# Nanobody mutations at a fluoroacetyl-CoA thioesterase surface

How can a binder grip a surface where aromatic and aliphatic side chains lie among charged ones? Covering nonpolar groups is favorable, but polar groups stripped of water need new partners. A set of strands and loops on fluoroacetyl-CoA thioesterase from Bacteroidota poses this problem to a 123-residue nanobody. Every structure and binding outcome here is computed, not measured.

Target sequence: MKKQLTTGIRGELSIIVTEKDTAARYGSGLIEVFATPAMIGLMEATAQQSVMSHLPPGSITLGTEVNIKHLKATPIGKKVICYSELKVVDGRRLEFSVQAFDEEGEIGCGTHTRFIVDKEKFINKLNTGK

Starting nanobody: EVQLLESGGGEVQPGGSLRLSCAASGFTVGSYSVSWYRQAPGKQREWVSTITLDDFIVYAESVKGRFTISRDNAKNTLYLQMSSLRAEDTAVYYCAKRDEDAPEVEDEDSFYWGQGTLVTVKP

Numbering runs sequentially along each chain, not by an antibody scheme. In the starting model, binder W47 in the framework and T50 and V58 in CDR2 surround target F101, while CDR3 lies along target H70 to K72. Each design is made from and compared with the running best, initially the starting nanobody.

## Design 1: S33E/V58A/P103Q

Is S33E/V58A/P103Q likely to hurt the interaction with the target?

Prediction: Yes, it likely hurts it. Binder S33 in CDR1 hydrogen-bonds to target E106, binder V58 rests against target Y83 and F101, and P103 in CDR3 has no lasting contact. The variant cannot be placed reliably. Charge repulsion at 33 and lost packing at 58 are plausible causes, but neither is isolated.

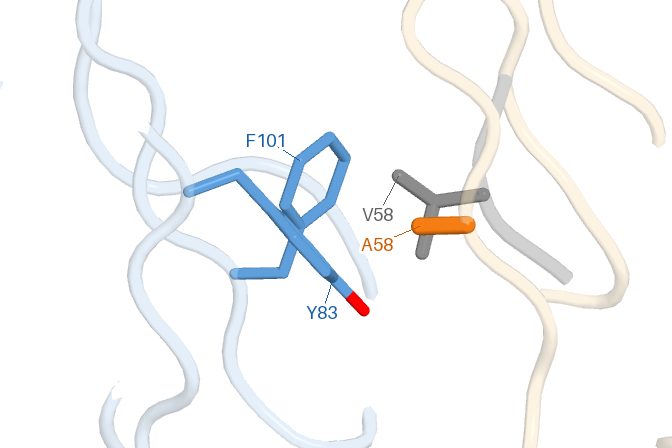
V58A beside target Y83 and F101, with the old side chain gray, the new one orange and target residues blue. Throughout, dashed lines are the polar contacts of just the one model drawn; only those that persist from model to model count as bonds in the text.

## Design 2: D54L/D55G

Does D54L/D55G strengthen the binder's hold on the target?

Prediction: No, modelled binding gets weaker. In CDR2, D54 grazes target K87 and S97, while D55 has no consistent partner. With both carboxylates gone, no dependable binding mode emerges, perhaps because attraction to the lysine is lost.

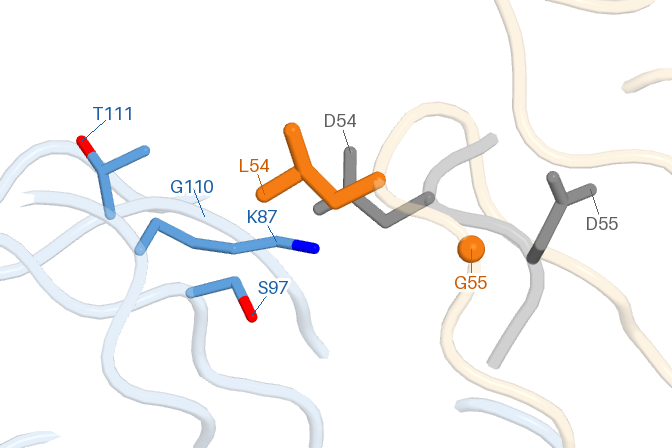
D54L/D55G with target K87, S97, G110 and T111.

## Design 3: T52Y/F56M

Does the T52Y/F56M variant enhance binding?

Prediction: No, it reduces predicted binding. In CDR2, T52 lightly meets target Q99, F101 and E106, and F56 lies against target R10, Y83 and Q99. The variant's placement is uncertain. Tyrosine may crowd the first site, or methionine may poorly replace a flat ring at the second.

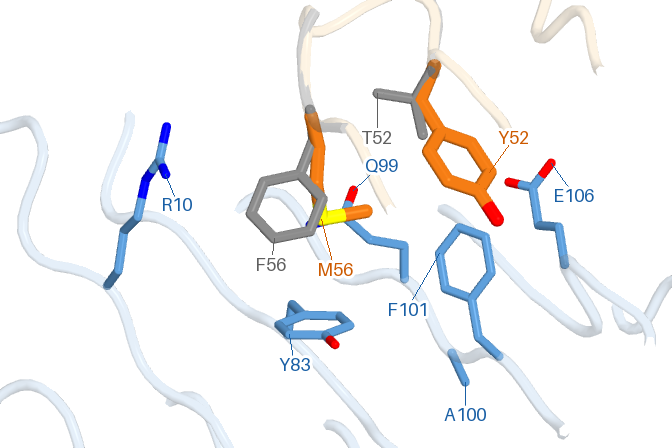
T52Y/F56M laid onto the earlier design's pose, with target R10, Y83, Q99, F101 and E106.

## Design 4: T50R/E104D

Would T50R/E104D be expected to harm the interaction?

Prediction: Yes, it probably does. Binder T50 contacts target F101, while E104 in CDR3 leans on target H70 and shares a backbone hydrogen bond with K72. No trustworthy new contacts are available. Arginine may be too large and charged for its aromatic neighbor, though the shorter aspartate could also contribute.

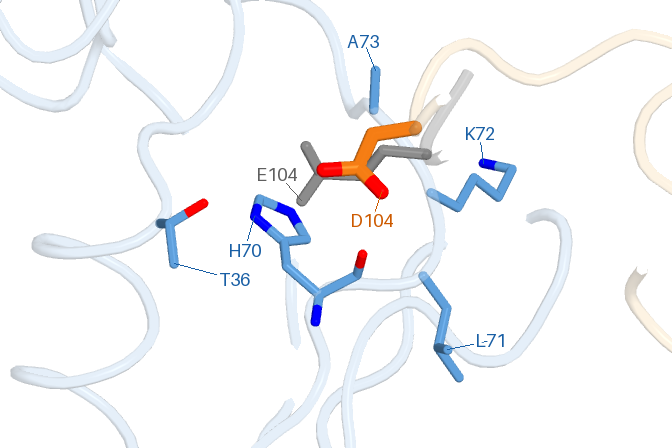
Binder E104D with target T36 and H70 to A73.

## Design 5: T50I

Does T50I tighten the binder's grip?

Prediction: No, computed binding weakens. Isoleucine might seem a natural partner for target F101, yet the threonine's contact gives way to an unsettled complex. Both replacements tried here are larger, which suggests limited room or a role for the hydroxyl.

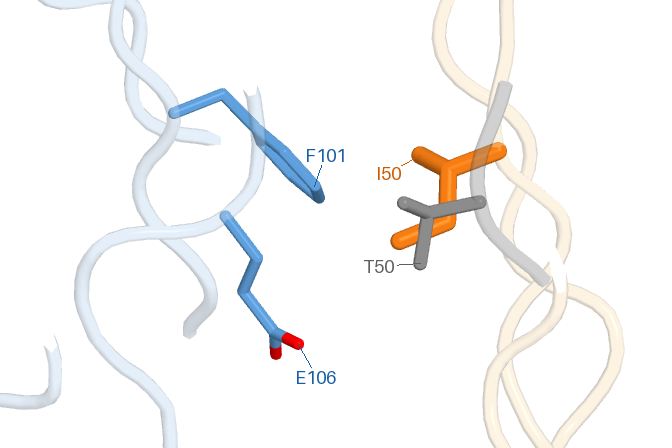
T50I with target F101 and E106.

## Design 6: S33N

Does S33N enhance binding to the target?

Prediction: Yes, it enhances predicted binding and becomes the running best. Serine hydrogen-bonds to target E106, whereas asparagine reaches target Q99, plausibly because its longer amide can both donate and accept hydrogen bonds. Binder T52 settles against target Q99 and F101, and binder W47 against target E103. In exchange, binder Y37 and R98 lose hydrogen bonds to the target backbone, and binder F56 leaves target Q99.

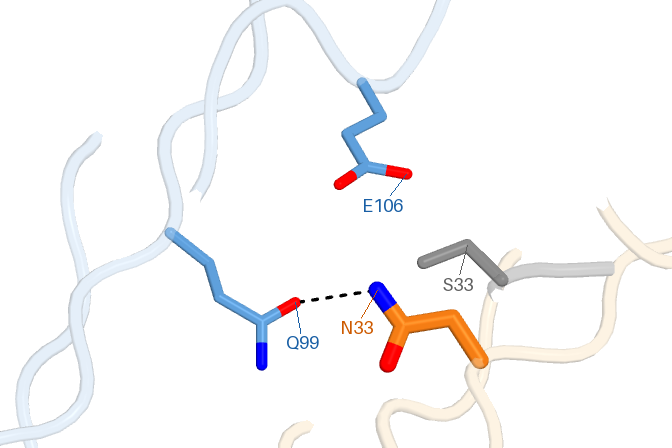
S33N with target Q99 and E106.

## Design 7: E104T

Is binder E104T likely to hurt the interaction?

Prediction: No, it is expected to help, and it is carried forward. In the running best, this CDR3 glutamate only brushes target L71. Threonine sits against both K69 and L71 of the target, so a compact, uncharged side chain may fit their hydrocarbon portions better.

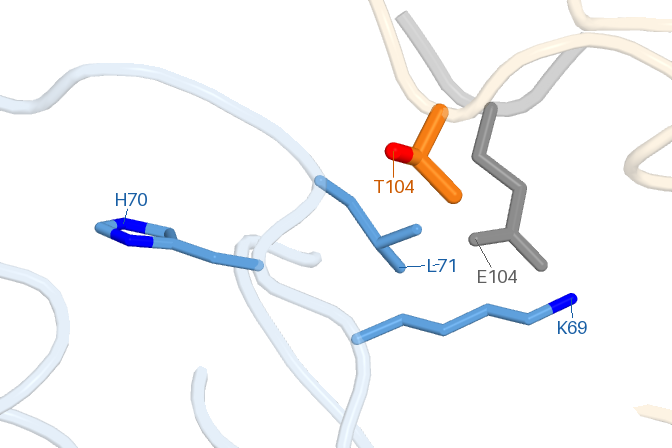
Binder E104T with target K69, H70 and L71.

## Design 8: N33S

Does N33S strengthen the binder's hold?

Prediction: No, modelled binding gets weaker. Binder N33 now hydrogen-bonds to both target Q99 and E106, and serine keeps only the latter. The packing that binder T52 and W47 gain in design 6 disappears too. Binder Y37 and R98 bond to the target backbone again and F56 regains target Q99, apparently without compensating.

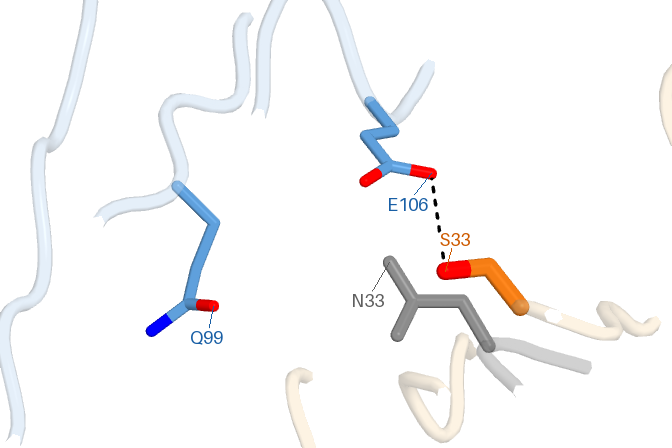
N33S with target Q99 and E106.

## Design 9: D54R/F56T/R98Y

Does the D54R/F56T/R98Y variant improve binding?

Prediction: No, it sharply reduces predicted binding. Binder D54 now forms a salt bridge with target K87, a hydrogen bond with S97 and a backbone hydrogen bond with R10, despite lying against the like-charged E85. Binder F56 covers target R10, Y83 and S84, and R98 in CDR3 meets target L71. The variant finds no convincing arrangement. Arginine at 54 could repel the lysine, but the three effects cannot be separated.

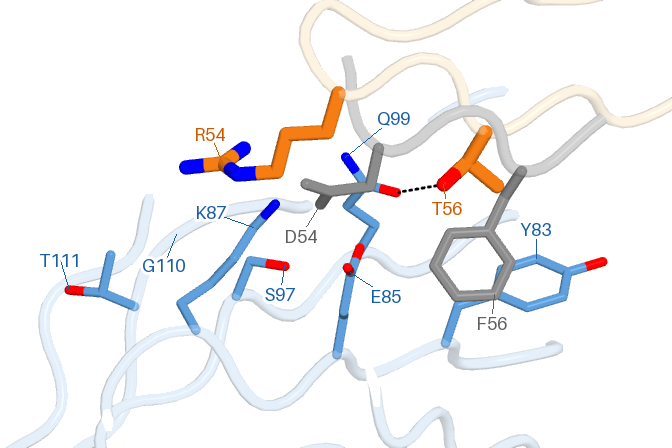
D54R/F56T with target Y83, E85, K87, S97 and Q99.

## Design 10: F56Q/V58M

Is F56Q/V58M likely to damage the interaction?

Prediction: Yes, the expected loss is large. Binder Q56 keeps target R10 and Y83 but loses S84, while binder M58 adds target I81 to Y83 and F101. Elsewhere, binder R98 approaches the positive target K69, and binder T104 leaves target L71. Similar contacts can evidently hide a poorer fit, perhaps because an amide replaces a ring or methionine is more flexible than valine.

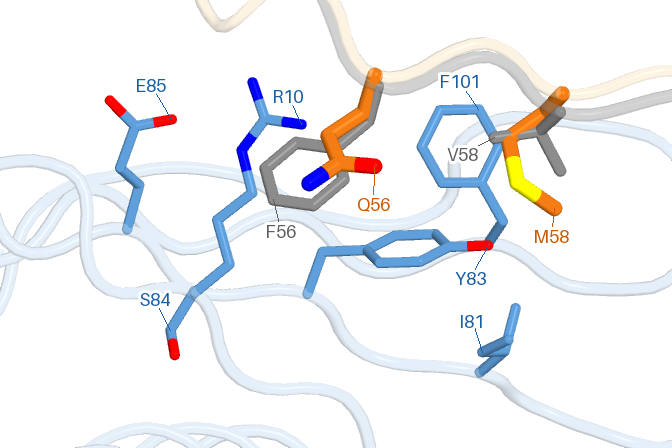
F56Q/V58M with target R10, I81, Y83, S84 and F101.

## Design 11: R98I

Does R98I strengthen the hold on the target?

Prediction: No, computed binding stays roughly where it is, and R98 is retained. Isoleucine only skims target L71, and binder T104 loses its contact there. Binder V105 may compensate by meeting target L71 and K72 and forming a backbone hydrogen bond with L71.

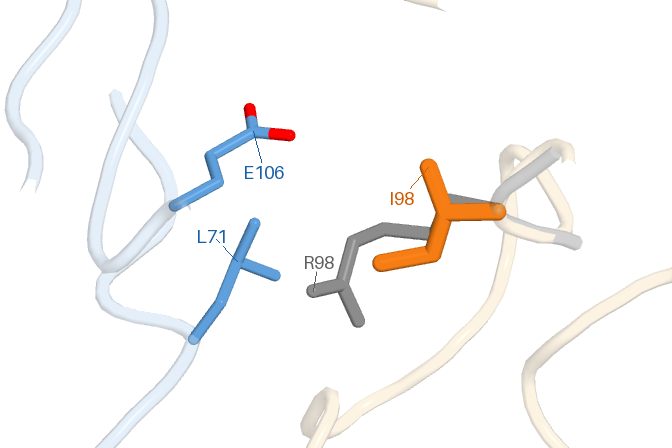
R98I with target L71 and E106.

## Design 12: D54L

Does D54L alone enhance binding?

Prediction: No, it greatly reduces modelled binding and leaves the binder's position unresolved. Leucine is close to aspartate in shape, but its side chain can neither pair with target K87 nor hydrogen-bond to S97. This single mutation suggests that those polar interactions matter.

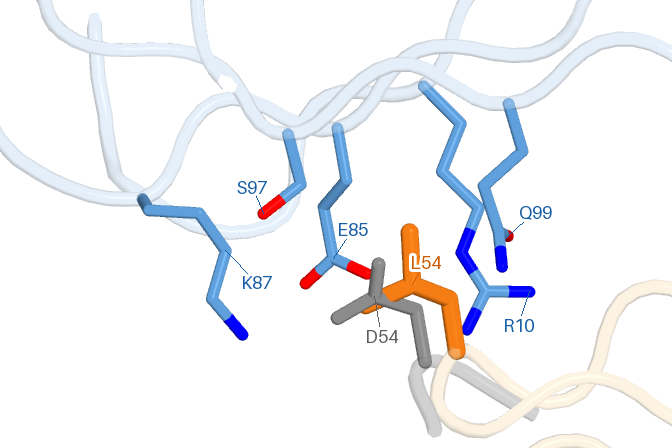
D54L with target R10, E85, K87, S97 and Q99.

## Design 13: R98E

Would R98E be likely to hurt the interaction?

Prediction: Yes, it is predicted to hurt badly. Arginine rests on target L71, whereas glutamate yields no reliable complex. Since isoleucine is tolerated, positive charge seems dispensable. The likelier problem is adding a carboxylate near target L71 and the acidic target E106.

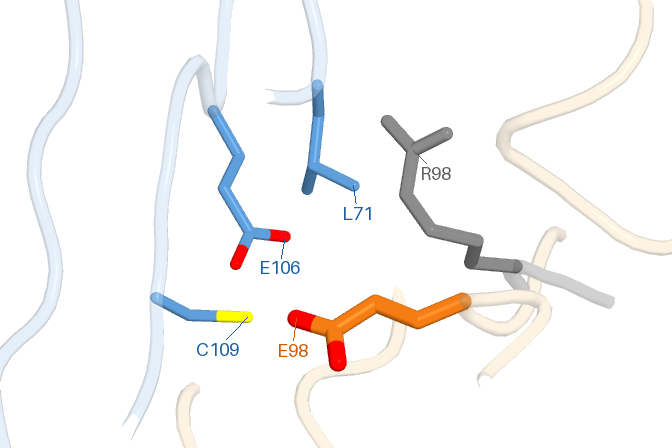
R98E with target L71, E106 and C109.

## Design 14: D54S/D55E/E106D

Does D54S/D55E/E106D strengthen the binder's grip?

Prediction: No, predicted binding weakens. Binder S54 keeps the hydrogen bonds to target R10 and S97 and adds one to E85, but lacks the salt bridge. Binder position 55 still grazes target R10, and binder position 106 loses its faint contact with target L71 and A73. The missing charge pair is a plausible, unisolated cause.

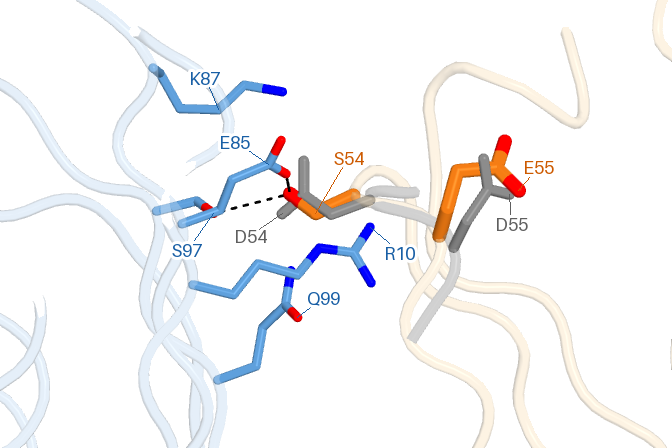
D54S/D55E with target R10, E85, K87 and S97.

## Design 15: L53H/V58M

Does the L53H/V58M variant enhance binding?

Prediction: No, computed binding falls steeply. In CDR2, L53 just reaches target Q99 and V58 contacts target Y83 and F101, but the variant has no well-defined placement. Both designs containing M58 fare very poorly, which casts suspicion on methionine without testing it alone.

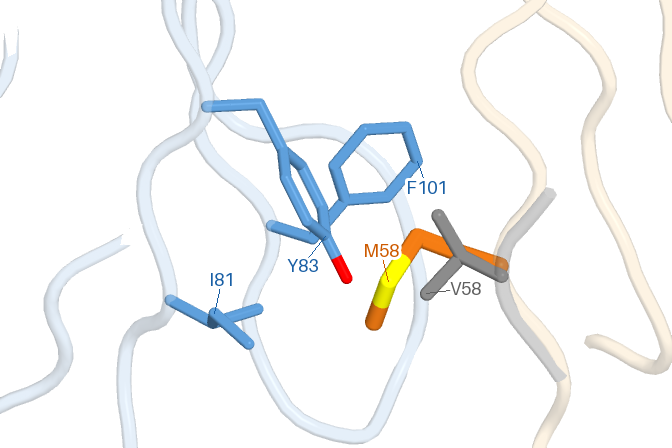
V58M with target I81, Y83 and F101.

## Design 16: P103T/V105P/E106F

Is P103T/V105P/E106F likely to hurt the interaction?

Prediction: No, it is expected to help, and all three CDR3 mutations are kept. Binder E106 hardly engages target L71 and A73, whereas phenylalanine lies across L71, K72 and A73, although binder T104 loses its L71 contact. The ring plausibly covers nonpolar surface. Binder positions 103 and 105 lack stable contacts before and after, but could contribute through loop shape.

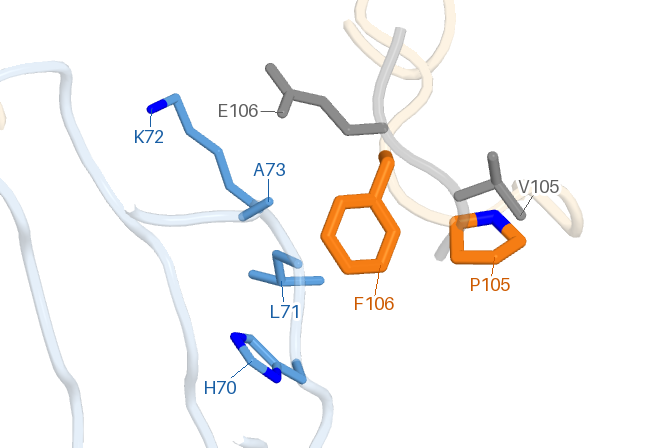
Binder V105P/E106F with target H70 to A73.

## Design 17: S31D/F106Y

Does S31D/F106Y strengthen the binder's hold?

Prediction: No, modelled binding is about the same, so the running best stands. Position 31 in CDR1 has no persistent contact either way. Binder Y106 keeps target L71 and K72 and trades A73 for H70, suggesting that either ring suits this patch.

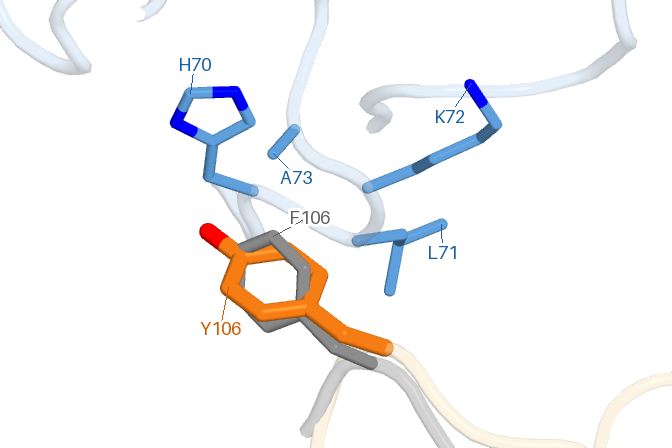
F106Y with target H70 to A73.

## Design 18: I57L/D107G

Does the I57L/D107G variant enhance binding?

Prediction: Yes, it enhances predicted binding, and both mutations are kept. Position 57 in CDR2 loses a marginal contact with target Y83, position 107 in CDR3 has no regular partner in either form, and binder F106 loses target A73. The contacts do not explain the gain.

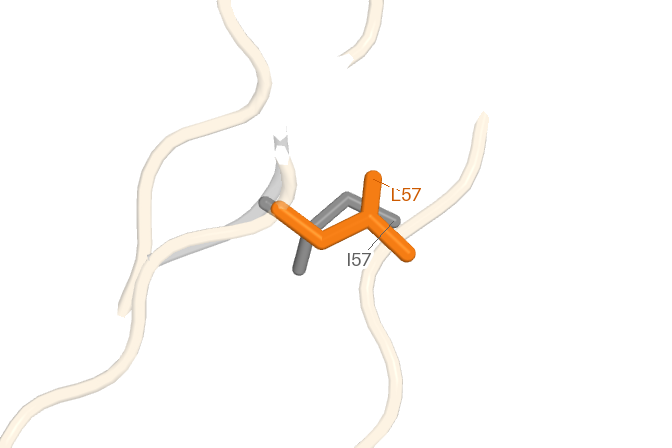
I57L, with no target residue close enough to be drawn.

## The combination S33N/I57L/P103T/E104T/V105P/E106F/D107G

Design 18 is the overall best, with predicted binding far better than that of the starting nanobody.

Its sequence: EVQLLESGGGEVQPGGSLRLSCAASGFTVGSYNVSWYRQAPGKQREWVSTITLDDFLVYAESVKGRFTISRDNAKNTLYLQMSSLRAEDTAVYYCAKRDEDATTPFGEDSFYWGQGTLVTVKP

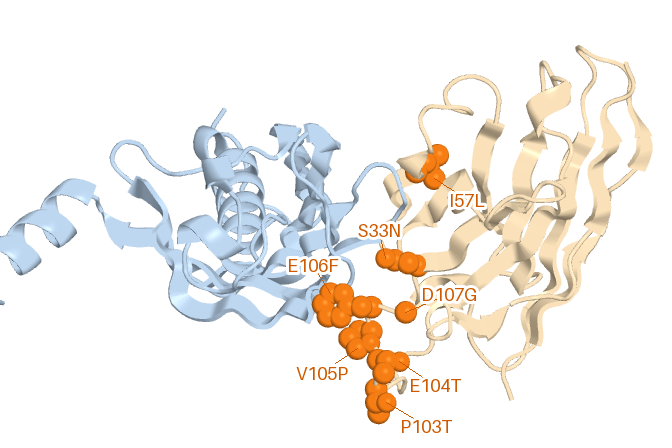
The whole final complex, with the target pale blue, the binder pale orange and side chains that differ from the start as orange spheres.

## What this target wants from a binder

The predictions favor a close-fitting core around target Y83 and F101, built from aromatic W47 and F56 and compact T50, T52 and V58 on the binder. Beside it, they favor an amide at binder 33 for target Q99 and E106, and aspartate at binder 54 for target K87 and S97. Near target L71, they favor threonine over glutamate at binder 104 and accept arginine or isoleucine at 98. An aromatic ring at binder 106 also appears useful, though it is tested only alongside other mutations.

Among binder mutations, the predictions argue most directly against leucine at 54, glutamate at 98, isoleucine at 50 and serine at 33. Combined mutations also suggest caution about removing the ring at 56 or resizing the valine at 58.